Researcher: The target is the transcriptional regulator MraZ from Verrucomicrobiota: MPGLVVKADSMSPFMGEYRHRLEQNRVTLPGRWRQATTTKAFVLALWPVGVDQHLLALPPGWWAKLLSKTSEGELTDDELAATERVLGGSVAWVELDNAGRLALPEHMVSRAGIAGEVVLVGRLDKFELWEPQRYAEVLQESRKIASSVLKRLKI

The starting minibinder is: DEDDDDESSREFRRRIRRLFQRFFLIMAILIAAFMSSSKNGTASPDQFKSFLESLKELFRAFLRQFRKLIREHRRKRREQ

All structures and binding outcomes here are computed predictions, not measurements.

Binder Gln47 rests against target Glu95, and binder Leu58 against target Leu67. Could Q47H+L58R cost the binder some of its predicted grip?

Modeller: Yes, the predicted grip loosens greatly, and the starting design remains the parent. No reliable bound arrangement emerges, so there are no new contacts to read. A charge beside the target's nonpolar Leu67 is a plausible problem, but the histidine could also contribute.

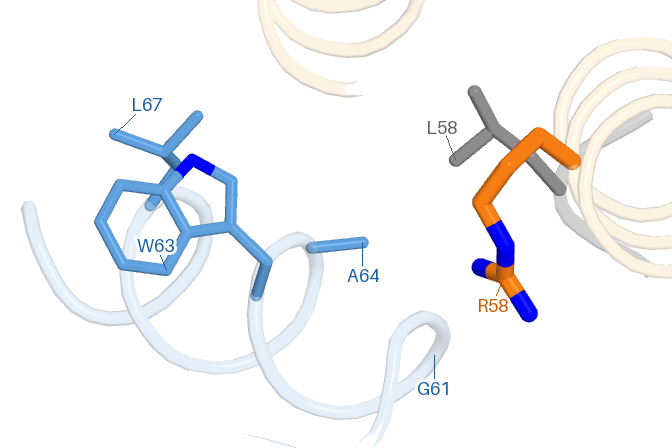
L58R near target Gly61, Trp63, Ala64 and Leu67, with the old side chain gray, the new one orange and target residues blue. Each close-up shows one of several predicted models, with close polar atoms joined by dashes; the description keeps to bonds found in a majority of the models.

Researcher: Binder Ser54 touches target Trp93. Would the S54A variant be expected to bind better or worse than the parent?

Modeller: Better, by prediction, and it becomes the parent. Ala54 keeps the contact with target Trp93 and adds Pro60. A methyl group probably suits the space between these two rings better than a hydroxyl that needs a polar partner.

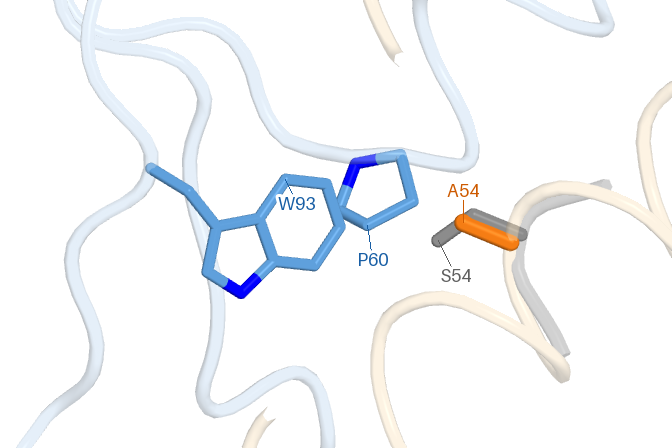
S54A beside target Pro60 and Trp93.

Researcher: Binder Gln47 lies against target Glu95, and binder Ser50 hydrogen-bonds to that same glutamate. Tell me if Q47V+S50A compromises predicted binding.

Modeller: It doesn't; predicted binding strengthens, and both substitutions carry forward. Val47 touches target Trp93 and Glu95, while Ala50 meets target Ala41 and Trp93. Binder Ser44 now hydrogen-bonds to Glu95, and binder Asp46 reaches target Lys40, though it also nears Glu95's like charge. More nonpolar cover around the tryptophan may explain the gain, which belongs to the pair.

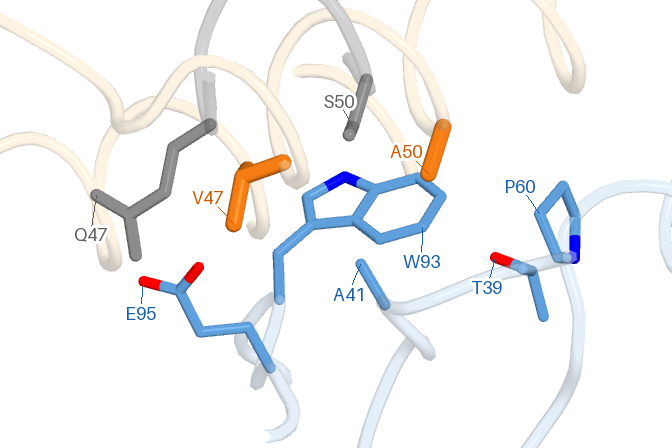
Q47V+S50A among target Thr39, Ala41, Pro60, Trp93 and Glu95.

Researcher: Binder Arg64 only grazes target Ser68. Would one anticipate weaker binding from the R64K variant than from the parent?

Modeller: No, comparable binding is anticipated, and the parent stays. Lys64 makes no lasting target contact. The charge is conserved, and there is apparently little interaction to lose.

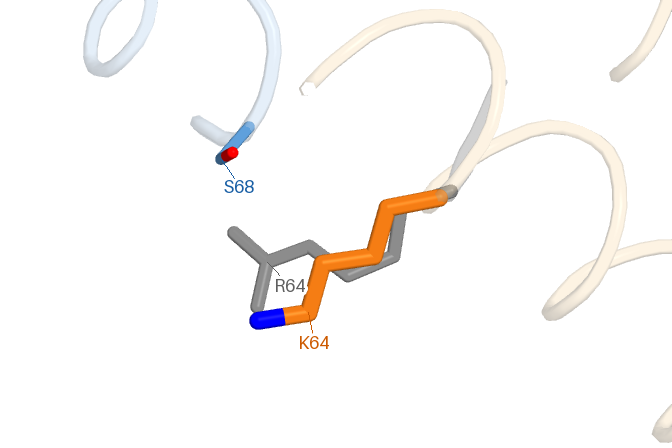
R64K near target Ser68.

Researcher: Binder Leu58 leans on target Leu67. Could L58Q loosen the modelled grip?

Modeller: Yes, the modelled grip loosens sharply, so leucine stays. Gln58 touches target Trp63 and Leu67 and hydrogen-bonds to the Trp63 backbone. That bond probably fails to repay the cost of stripping water from an amide in such nonpolar surroundings.

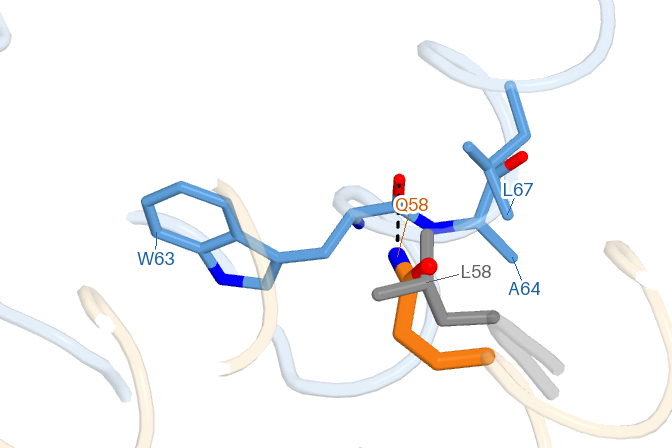
L58Q beside target Trp63, Ala64 and Leu67.

Researcher: Binder Ala54 sits against target Pro60 and Trp93. Is the A54F variant predicted to bind better or worse than the parent?

Modeller: Far worse, by prediction, and it is dropped. Phe54 touches target Pro60, Trp63 and Trp93, but binder Ser44 loses its bond to target Glu95, and binder Asp46 moves away from target Lys40 and Glu95. The ring may be too large for the space, displacing the near end of the binder's second helix.

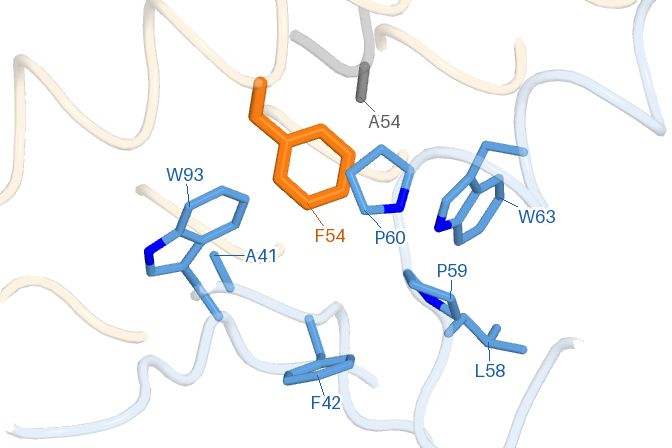
A54F amid target residues including Pro60, Trp63 and Trp93.

Researcher: Take binder Ala54 again, against target Pro60 and Trp93. Tell me if A54R compromises modelled binding.

Modeller: Yes, modelled binding is severely compromised, and alanine stays. The binder has no dependable placement on the target. I infer that a long, charged side chain cannot be accommodated in a tight, nonpolar spot.

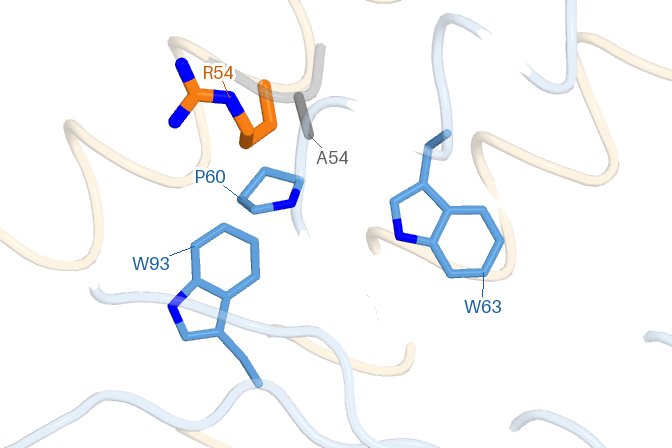
A54R near target Pro60, Trp63 and Trp93.

Researcher: Binder Gln21 hydrogen-bonds to the backbone of target Leu75 and touches Leu80, while binder Phe51 meets target Trp93. Would one anticipate Q21M+F51L binding less well than the parent?

Modeller: Yes, weaker binding is anticipated, so neither is kept. Met21, lacking the amide, has no stable target contact. Leu51 still touches target Trp93, but binder Ala33 and Ala54 no longer do. Either the lost hydrogen bond or looser packing around the tryptophan could be responsible.

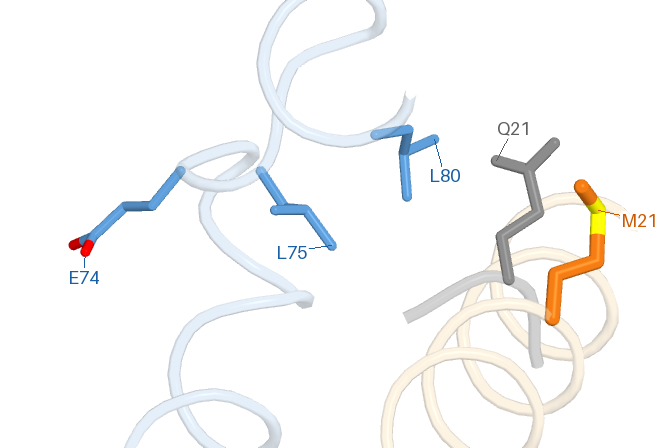
Q21M near target Glu74, Leu75 and Leu80.

Researcher: Binder Arg18 contacts target Glu74, and binder Val47 contacts target Trp93 and Glu95. Could R18K+V47I cost some predicted grip?

Modeller: No, the predicted grip stays about as before, and the parent is unchanged. Lys18 just brushes target Ser71, Glu72 and Gly73, while Ile47 keeps valine's partners. Both substitutions preserve the side chain's character, which probably explains the tolerance.

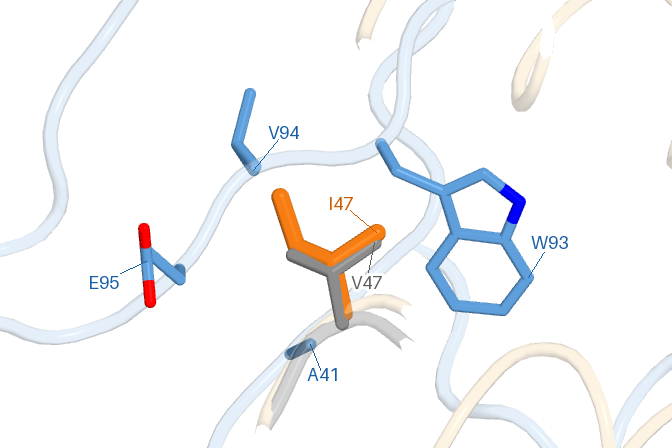
V47I beside target Ala41, Trp93, Val94 and Glu95.

Researcher: Binder Ala50 nestles against target Ala41 and Trp93, and binder Glu53 touches target Pro60. Should we expect A50L+E53I to bind better or worse than the parent?

Modeller: Much worse binding is expected, and the pair is discarded. Leu50 retains only target Ala41, and Ile53 finds no steady partner. Binder Asp46 also loses target Lys40, and binder Ala54 loses target Pro60. Leucine's bulk may push the helix away, though its effect cannot be separated from isoleucine's.

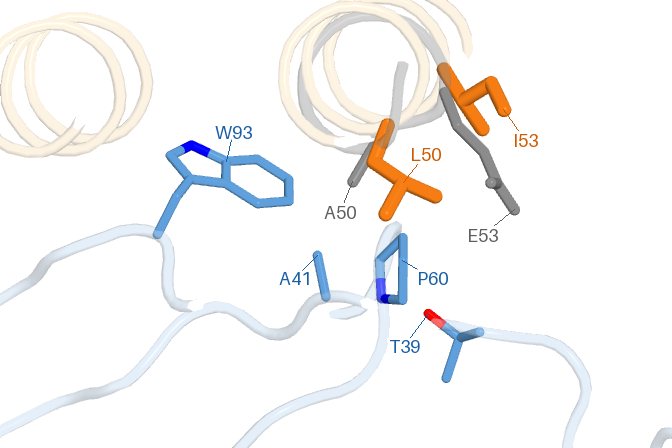
A50L+E53I near target Thr39, Ala41, Pro60 and Trp93.

Researcher: Binder Arg22 lies against target Ser71, hydrogen-bonding to it and to the Gly73 backbone. Binder Gln65 touches target Ser68. Tell me if R22N+Q65I compromises computed binding.

Modeller: It doesn't; computed binding is stronger, and this variant becomes the parent. Asn22 hydrogen-bonds to target Thr70, while Ile65 spreads across target Leu67, Ser68 and Ser71. Isoleucine plausibly extends the nonpolar cover over Leu67 while asparagine supplies a short polar link, but neither can be credited alone.

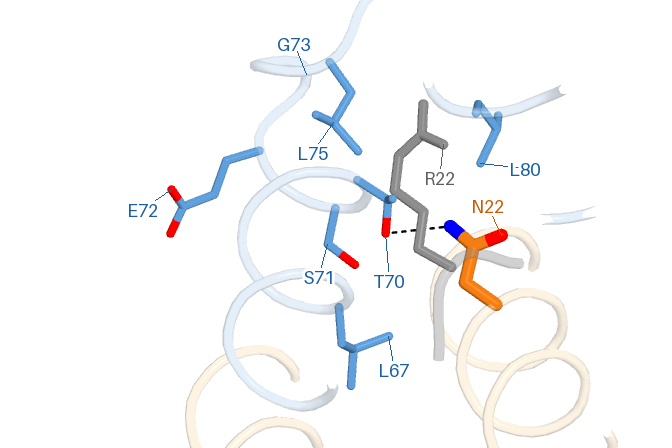
R22N among target residues including Thr70, Ser71 and Gly73.

Researcher: Binder Phe34 touches target Trp93, and binder Lys68 forms a salt bridge with target Glu72. Would one anticipate poorer binding from F34Y+K68R?

Modeller: No, similar binding is anticipated, and the parent stands. Tyr34 keeps an aromatic ring against target Trp93. Arg68 lacks the bridge and merely skims target Ser71, while binder Arg18 picks up target Gly73. The bridge may contribute little, or the other changes may offset its loss.

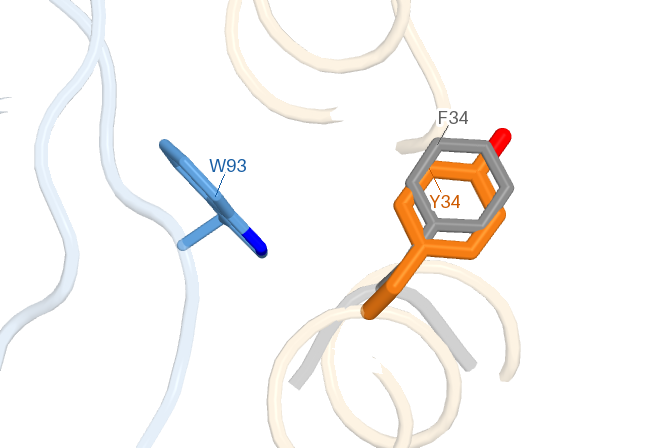
F34Y beside target Trp93.

Researcher: Binder Phe23 rests on target Leu67, and binder Phe51 on target Trp93. Could F23K+F51Y cost the binder some computed grip?

Modeller: Yes, the computed grip loosens, and both phenylalanines stay. Lys23 hardly reaches target Leu67, whereas Tyr51 still meets Trp93. Lost nonpolar contact with the leucine seems the likelier cause, although this pair does not isolate it.

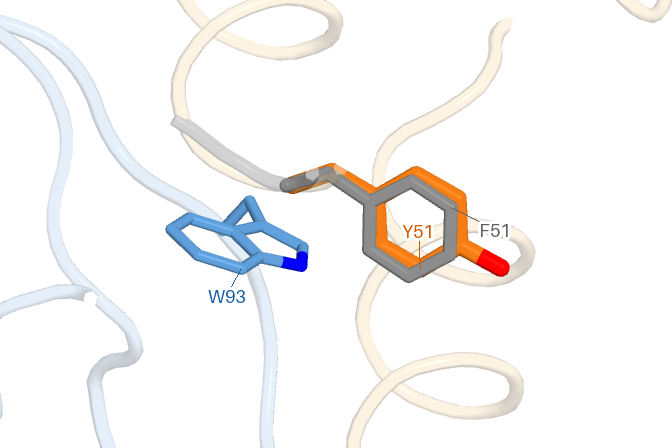
F51Y beside target Trp93.

Researcher: Binder Ala50 contacts target Ala41 and Trp93, and in this parent binder Arg64 hydrogen-bonds to target Ser68. Would A50Q+R64Y be predicted to bind better or worse?

Modeller: Worse than the parent, by prediction, so it is set aside. Gln50 keeps alanine's partners and adds target Pro60, and binder Asn22 settles against target Thr70, but Tyr64 has no persistent contact. Crowding at binder position 50 or the missing hydrogen bond may outweigh those additions.

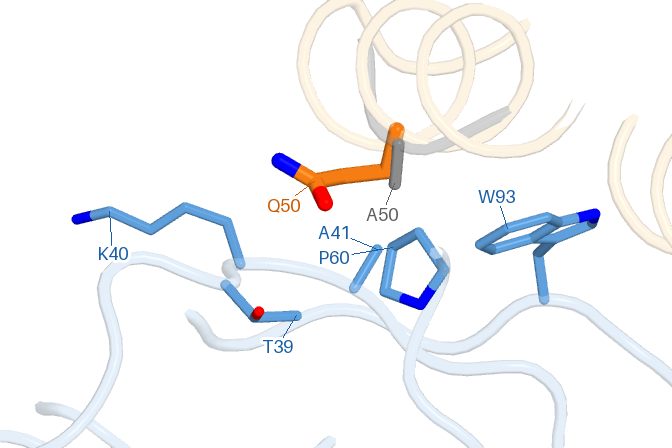
A50Q among target Thr39, Lys40, Ala41, Pro60 and Trp93.

Researcher: Binder Ala50 again starts against target Ala41 and Trp93, with binder Lys68 bridged to target Glu72. Tell me if A50T+K68R compromises predicted binding.

Modeller: Yes, predicted binding is compromised, and the parent is retained. Thr50 touches target Ala41, Pro60 and Trp93, and Arg68 keeps the bridge, but binder Asp46 loses target Lys40. Since K68R is tolerated alongside F34Y, suspicion falls on threonine, whose branched, polar side chain may fit poorly here.

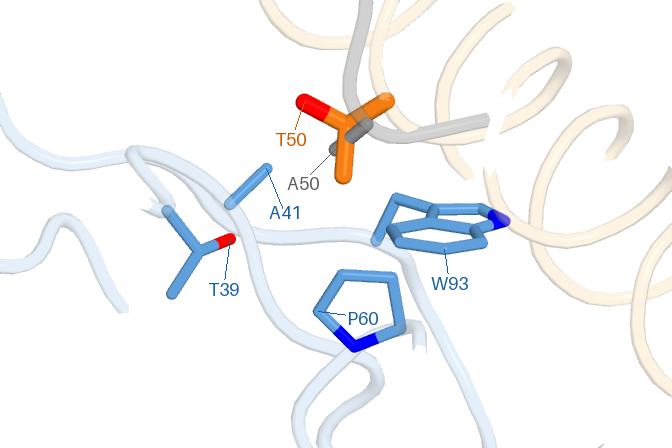
A50T near target Thr39, Ala41, Pro60 and Trp93.

Researcher: Binder Val47 meets target Trp93 and Glu95, and binder Ile65 covers target Leu67, Ser68 and Ser71. Would one anticipate V47Q+I65E binding less well than the parent?

Modeller: Yes, far weaker binding is anticipated, and neither carries forward. Gln47 keeps the same neighbours. Glu65 hydrogen-bonds to target Ser68 and Ser71, but leaves Leu67 and brings its negative charge near Glu72. Repulsion and reduced nonpolar packing at both positions probably outweigh the new bonds.

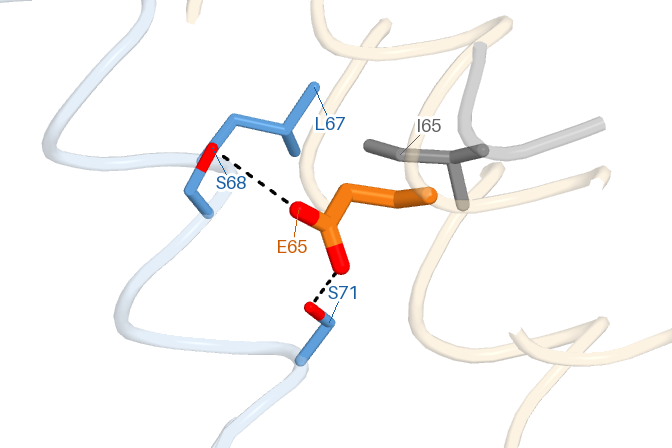
I65E beside target Leu67, Ser68 and Ser71.

Researcher: Binder Asp5 has no regular contact with the target, while binder Leu58 touches target Leu67. Could D5L+L58V weaken the modelled grip?

Modeller: No, the modelled grip is much as before, and the parent stays. Leu5 also lacks a steady partner, and Val58 touches target Trp63 in place of Leu67. Set beside L58Q, this suggests that nonpolar character matters more here than exact shape.

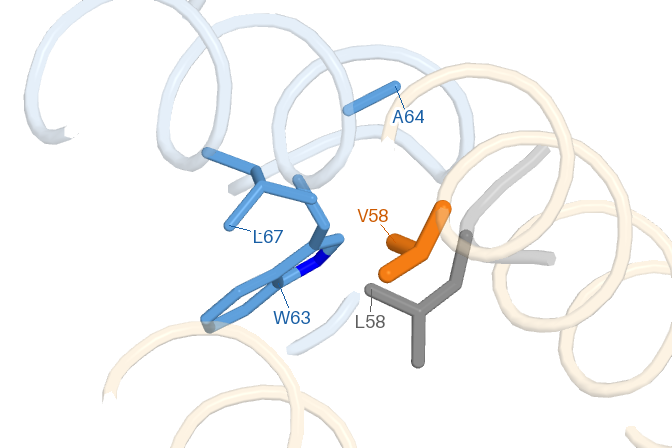
L58V near target Trp63, Ala64 and Leu67.

Researcher: Binder Phe51 lies on target Trp93, and binder Lys68 pairs with target Glu72. Would F51Y+K68R be expected to bind better or worse than the parent?

Modeller: Neither; expected binding is about the same, so the parent is kept. Tyr51 maintains the contact with target Trp93, and Arg68 has no consistent partner. This suggests the salt bridge is dispensable, and points to F23K as the liability in F23K+F51Y.

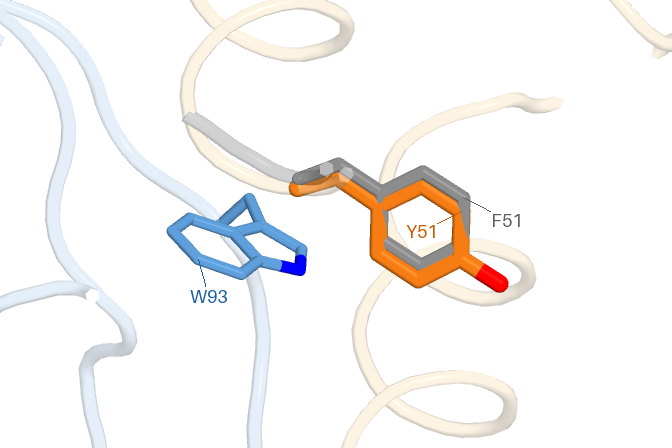
F51Y next to target Trp93.

Researcher: Which design comes out best overall?

Modeller: The one carrying R22N+Q47V+S50A+S54A+Q65I, which is predicted to bind far better than the start and has a confidently modelled interface. Its sequence is: DEDDDDESSREFRRRIRRLFQNFFLIMAILIAAFMSSSKNGTASPDVFKAFLEALKELFRAFLRIFRKLIREHRRKRREQ

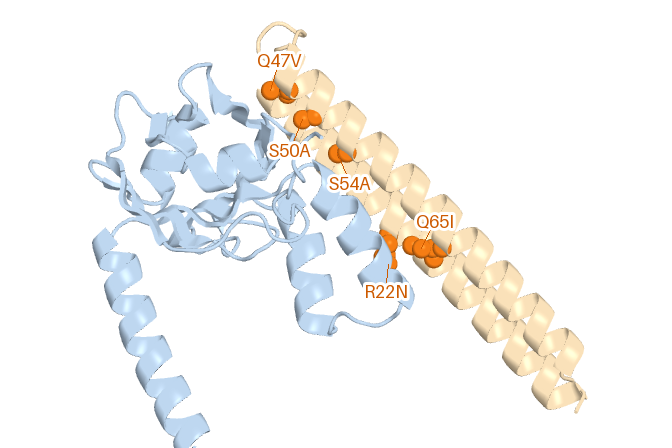
The whole final complex, with the target pale blue, the binder pale orange and side chains that differ from the start as orange spheres.

Researcher: What does this target want from a binder?

Modeller: The predictions favor close nonpolar cover over two patches. Around target Trp93, Ala41 and Pro60, they favor alanine at binder positions 50 and 54, valine or isoleucine at 47, and phenylalanine or tyrosine at 34 and 51.

Around target Trp63 and Leu67, they favor binder Phe23, leucine or valine at 58, and Ile65, the last together with Asn22, which bonds to target Thr70. Binder Ile26, Ile29 and Leu30 also line this patch, though no variant tests them. Binder positions 18 and 68 appear to accept either lysine or arginine.

The predictions argue against larger side chains at binder positions 50 and 54, polar or charged ones facing target Leu67, and negative charge near target Glu72, though several of these lessons rest on paired substitutions. Across both patches, they favor a side chain of fitting size and polarity over one that merely adds contacts or hydrogen bonds.